The target is an RNA recognition motif (RRM) domain of human heterogeneous nuclear ribonucleoprotein L-like. The site covers the face and edge of its beta sheet, with adjoining loops and part of a helix.

Target sequence: NKVLLLSIQNPLYPITVDVLYTVCNPVGKVQRIVIFKRNGIQAMVEFESVLCAQKAKAALNGADIYAGCCTLKIEYARP

Starting design, a 74-residue minibinder: GKKELIRITVDKYEIEEAIAYKVSDEEALEKMKRALEMFIMAIRMSKDRDEKAIKEAKKLIKIIEKLIEEVKSQ

The binder's second strand runs along the sheet's edge, and its first helix lies across the face. All structures and binding effects here are computed predictions, not experimental results. Residues belong to the binder unless marked as the target's.

## Mutant 1

What do A42W and M45Y do in the first helix?

Prediction: The mutant underperforms the starting design in silico. Trp42 keeps alanine's contact with target Phe36 and adds target Gln42 and Met44. Tyr45 hydrogen-bonds to target Glu75 but loses target Ala77, while Met38 leaves target Val3. The bulky rings may shift the helix despite their new contacts.

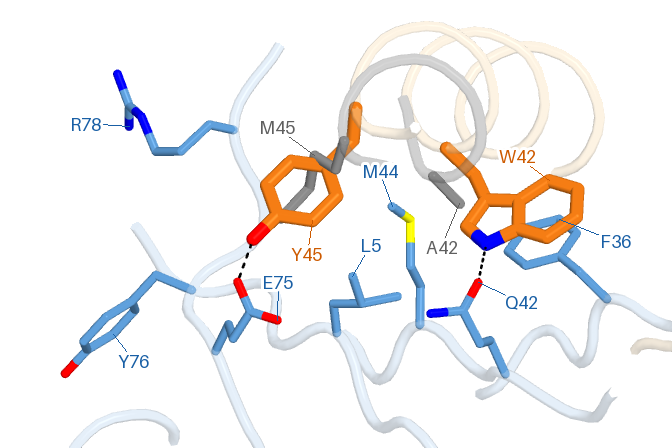
A42W and M45Y near target Phe36, Gln42 and Glu75, with old side chains gray, new ones orange and target residues blue. The close-ups each come from a single predicted structure, whose polar contacts are dashed; the text goes by what most predictions agree on, which may be fewer bonds.

## Mutant 2

How do the loop changes D11Q and K12G fare?

Prediction: Predicted binding is improved, and this becomes the baseline. Gly12 gives up lysine's packing against target Arg38, which Gln11 only grazes, but Asp50 gains a salt bridge to it. Removing a nearby positive charge may favor that pairing.

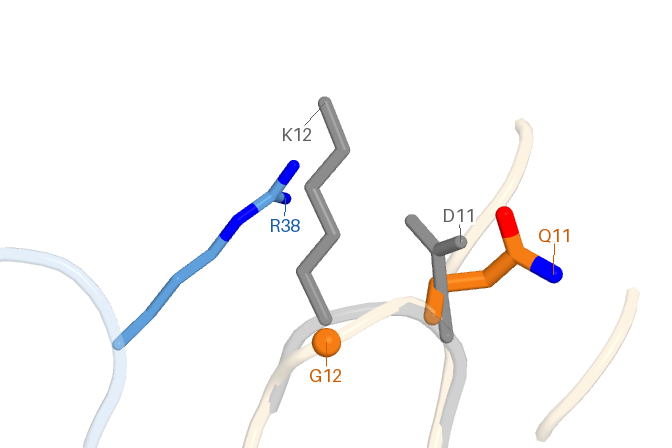
D11Q and K12G beside target Arg38.

## Mutant 3

What follows from G12P in the loop and M41F in the first helix?

Prediction: The pair is predicted to destabilize the complex greatly, leaving no reliable binding geometry. Proline may overconstrain the loop, or a rigid ring may fit poorly where Met41 meets target Met44 and Pro79.

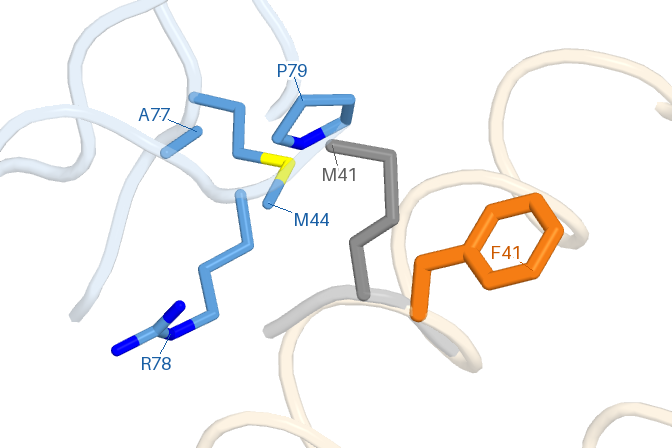
M41F near target Met44 and Pro79.

## Mutant 4

What happens with Y13A and A18F on the second strand?

Prediction: Predicted binding is reduced. Ala13 still touches target Arg38 but lacks tyrosine's hydrogen bond, and Phe18 meets target Val17 as alanine does. Met38 loses target Arg32 and Glu46. Gains elsewhere, including a salt bridge from Lys3 to target Asp18, apparently do not compensate.

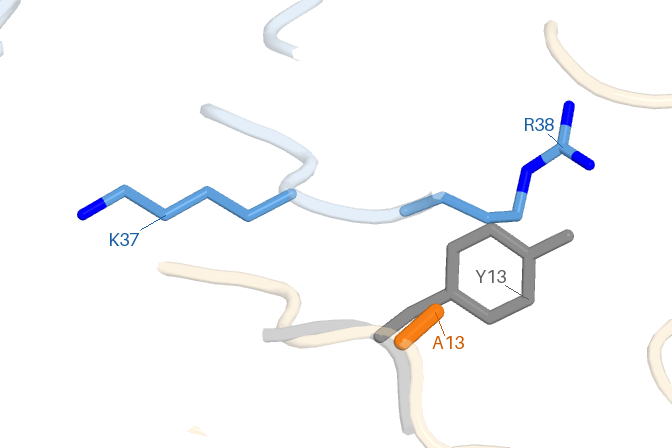
Y13A beside target Lys37 and Arg38.

## Mutant 5

What about Y13F and A18E at the same positions?

Prediction: This mutant outperforms the baseline in silico and replaces it. Phe13 rests against target Arg38 without a hydrogen bond, suggesting that tyrosine's hydroxyl is dispensable. Glu18 retains the contact with target Val17, and Lys31 no longer sits near the like-charged target Arg32. Either change could be responsible.

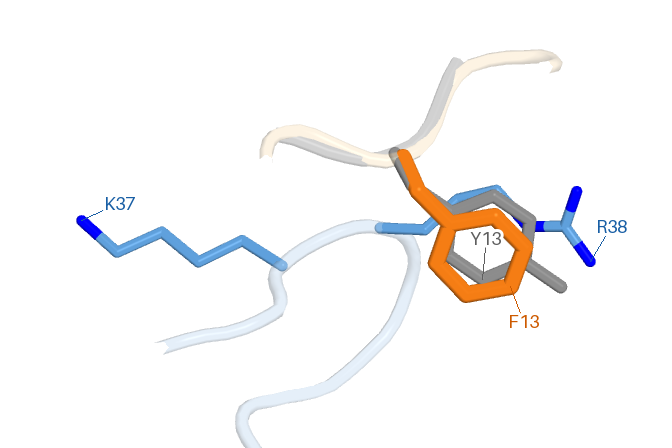
Y13F beside target Lys37 and Arg38.

## Mutant 6

How does the first helix respond to A35V and M45I?

Prediction: Predicted binding is sharply reduced, and the binder cannot be placed with confidence. In the baseline, Ala35 meets target Val34, while Met45 spans target Leu5, Glu75, Ala77 and Arg78. Both replacements branch near the backbone, which may crowd the interface or strain the helix.

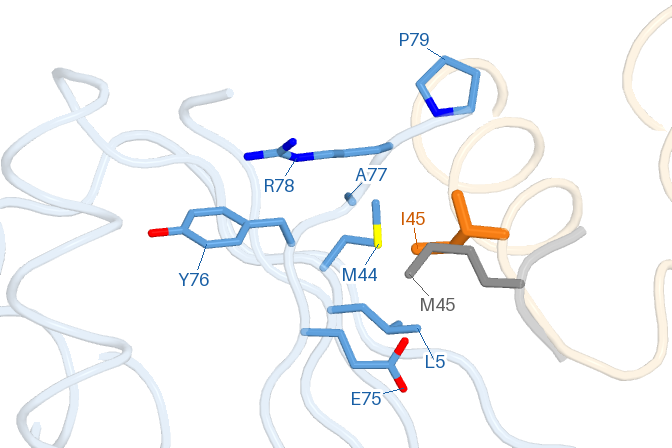
M45I among target Leu5, Glu75, Ala77 and Arg78.

## Mutant 7

What if E16W on the strand joins A35D, A42F and M45Y on the helix?

Prediction: The combination underperforms badly in silico, with no dependable docking. It removes Glu16's salt bridge to target Lys37, puts a charge where Ala35 meets the hydrophobic target Val34, and enlarges two sheet-facing residues. Any of these might contribute.

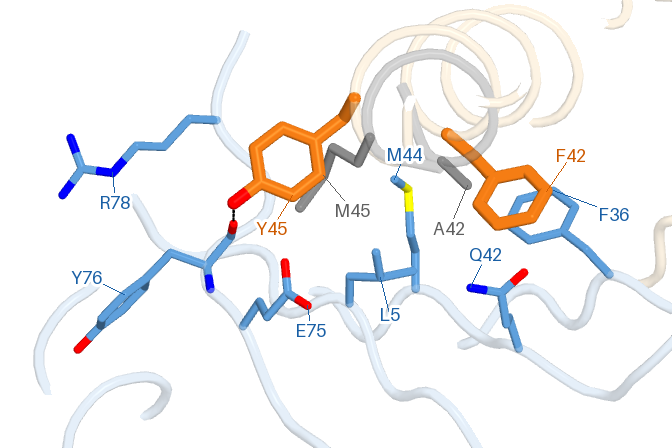
A42F and M45Y near target Leu5, Phe36 and Glu75.

## Mutant 8

What comes of E14I on the strand and L67E in the second helix?

Prediction: These changes are predicted to stabilize the complex, and both are kept. Ile14 preserves the backbone hydrogen bond to target Lys37, and position 67 makes no lasting target contact either way. Met41 gains target Ala77, but Lys31 again approaches target Arg32. The contacts do not clearly explain the gain.

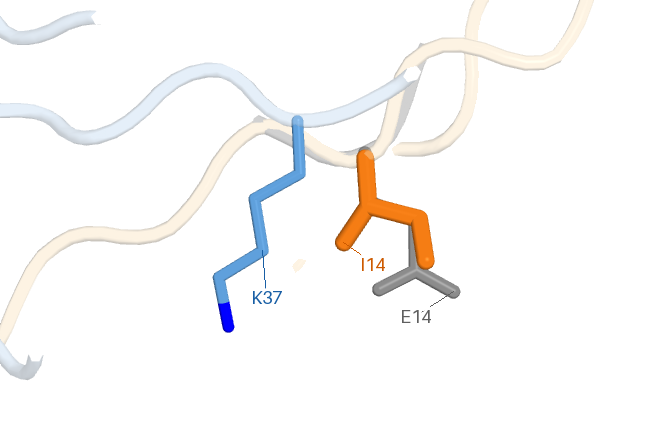
E14I beside target Lys37.

## Mutant 9

How do F39Y in the first helix and D50P in a loop affect the complex?

Prediction: They are predicted to destabilize it severely, and no trustworthy arrangement emerges. Proline cannot make Asp50's salt bridge to target Arg38, and tyrosine's hydroxyl may be awkward where Phe39 meets target Phe36.

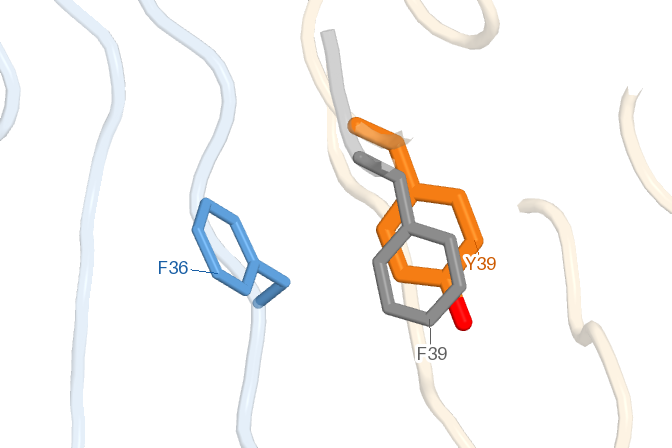
F39Y beside target Phe36.

## Mutant 10

What do the neighboring helix changes M38L and F39V do?

Prediction: Predicted binding is greatly reduced, with the binder's position uncertain. In the baseline, Met38 reaches target Val3, Arg32, Val34 and Met44, and Phe39 touches target Phe36. The replacements remain hydrophobic but may lack the reach or shape to cover this patch.

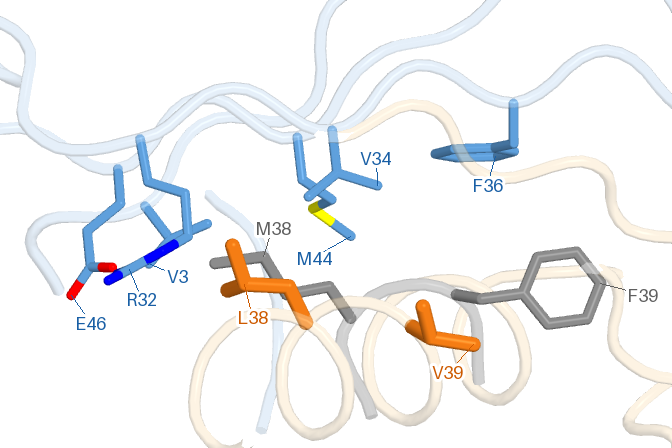
M38L and F39V near target Val3, Val34, Phe36 and Met44.

## Mutant 11

How does I14L on the strand fare alongside M38Q on the helix?

Prediction: The mutant underperforms by a wide margin in silico and finds no convincing placement. Leucine could still make Ile14's backbone bond, so a plausible cause is glutamine's polar amide on Met38's largely hydrophobic patch, though neither change is tested alone.

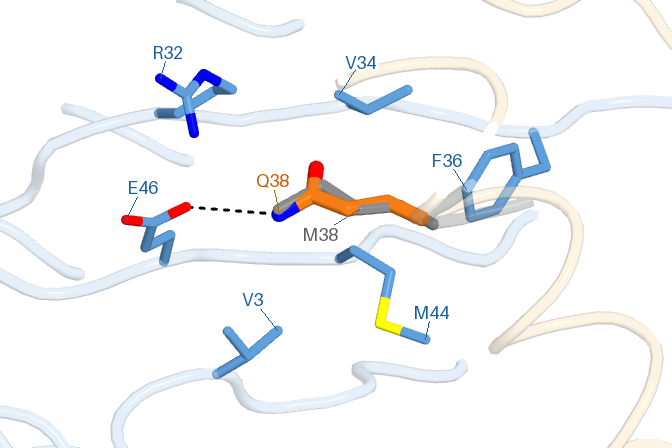
M38Q near target Val3, Val34 and Met44.

## Mutant 12

What results from E18Y on the strand and A42V on the helix?

Prediction: Predicted binding is much reduced. Tyr18 still touches target Val17, and Val42 reaches target Met44 as well as target Phe36. As in mutant 1, Met38 loses target Val3, hinting that extra bulk at position 42 disturbs nearby packing.

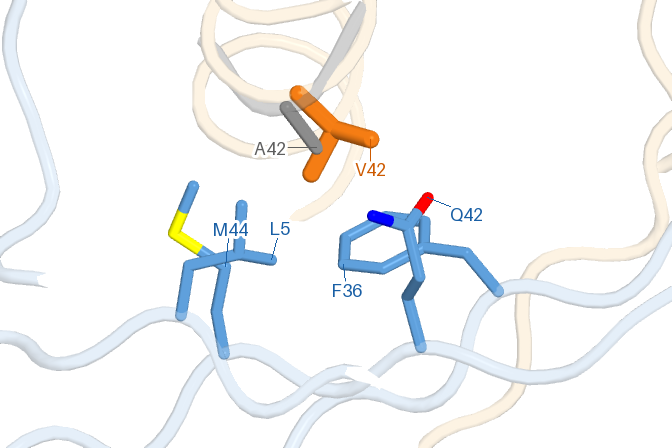
A42V near target Phe36 and Met44.

## Mutant 13

What happens when E16S and E18A replace two strand glutamates?

Prediction: The pair is predicted to destabilize the complex strongly, leaving its geometry unresolved. Earlier baselines accommodate Ala18 against target Val17, so suspicion falls on losing Glu16's salt bridge to target Lys37.

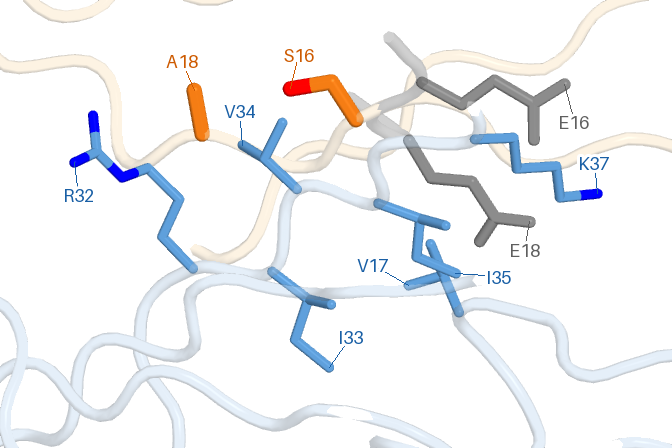
E16S and E18A near target Val17, Ile35 and Lys37.

## Mutant 14

How do the strand changes F13V and E17R compare with the baseline?

Prediction: They underperform heavily in silico, without a reliable bound structure. Glu17 forms a salt bridge with target Arg32, which arginine would probably repel. Valine also removes the ring lying against target Arg38.

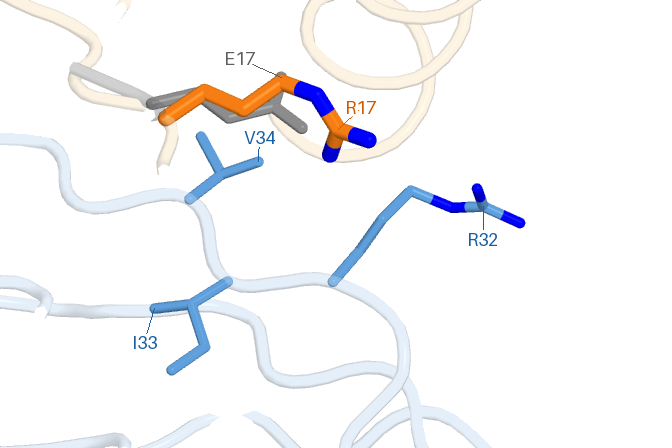
E17R near target Arg32 and Val34.

## Mutant 15

What is the effect of I15N on the strand with A35E on the helix?

Prediction: Predicted binding is steeply reduced, and no clear binding mode remains. Ile15 and Ala35 cover target Phe36 and Val34, respectively. Burying polar or charged groups against these nonpolar side chains is probably costly.

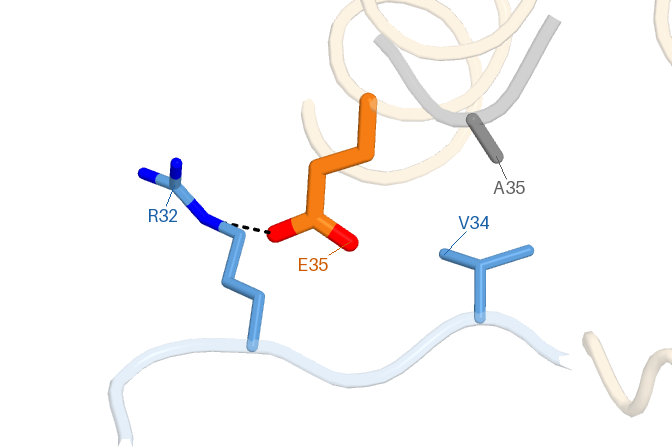
A35E near target Arg32 and Val34.

## Mutant 16

What if F13Q on the strand accompanies R34Q, M38W and M45Y on the helix?

Prediction: In silico, the mutant greatly underperforms. Gln13, Gln34 and Tyr45 add hydrogen bonds to the target's Arg38, Arg32 and Arg78 backbone, respectively, and Trp38 keeps methionine's partners while adding target Glu46. However, target Arg38 loses its hydrogen bond with Gln11 and its salt bridge with Asp50. Those losses, or the added bulk, may outweigh the new contacts.

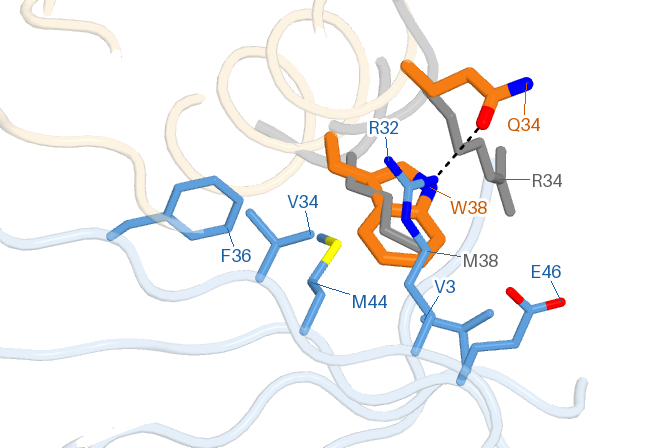
R34Q and M38W near target Arg32, Met44 and Glu46.

## Mutant 17

What do E17T on the strand and K31T, M32K and F39L on the helix do together?

Prediction: Predicted binding is improved, and the changes are carried forward. Thr17 trades the salt bridge with target Arg32 for a hydrogen bond to the backbone of target Ile33. Thr31 drops lysine's hydrogen bond to target Arg32, but also its like charge. Position 32 stays out of steady contact, and Leu39 still meets target Phe36. Better strand pairing and less repulsion at target Arg32 may help, although Glu18 now nears target Asp18. No single change can be credited.

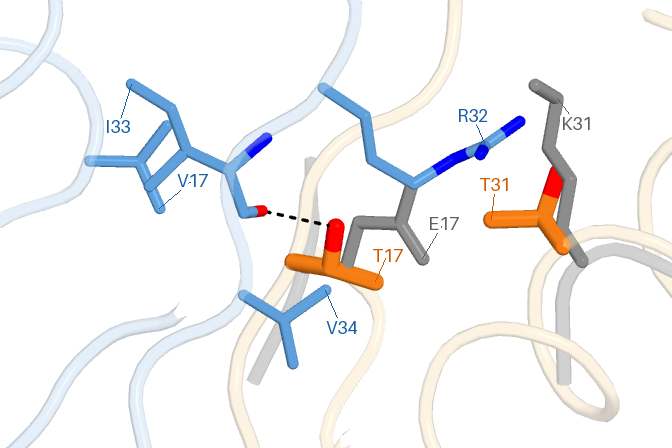
E17T and K31T near target Arg32, Ile33 and Val34.

## What the target wants

Mutant 17 is the best design overall and far outperforms the start in silico. It carries D11Q, K12G, Y13F, E14I, E17T, A18E, K31T, M32K, F39L and L67E.

Final sequence: GKKELIRITVQGFIIETEIAYKVSDEEALETKKRALEMLIMAIRMSKDRDEKAIKEAKKLIKIIEKEIEEVKSQ

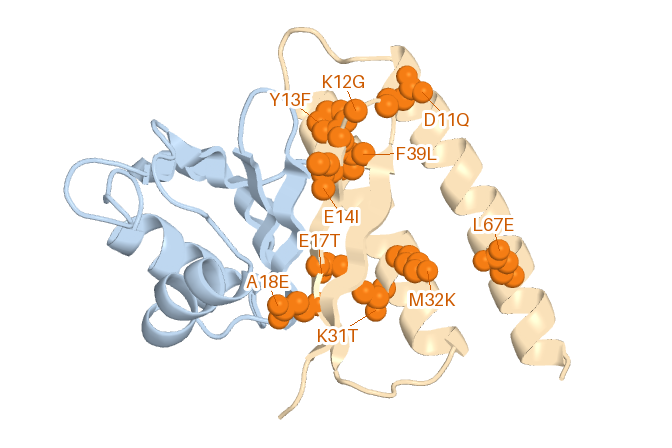
The final complex, with the target pale blue, the binder pale orange and side chains that differ from the start as orange spheres.

Because the changes come in groups, preferences at single positions are inferences. Along the sheet's edge, the predictions favor backbone pairing from positions 14 and 16 to target Lys37 and Ile35, extended by Thr17's hydrogen bond. They also favor acidic partners for two basic residues, Glu16 for target Lys37 and Asp50 for target Arg38, with an aromatic ring at position 13 and glycine at 12.

Across the sheet's face, they favor well-fitted hydrophobic side chains: flexible methionines at 38, 41 and 45, small alanines at 35 and 42, and Ile15 plus leucine or phenylalanine at 39 against target Phe36. They disfavor extra bulk at 35 or 42, rings or branching in place of those methionines, polar groups on the hydrophobic patch, proline at 12 or 50, and added positive charge facing target Arg32.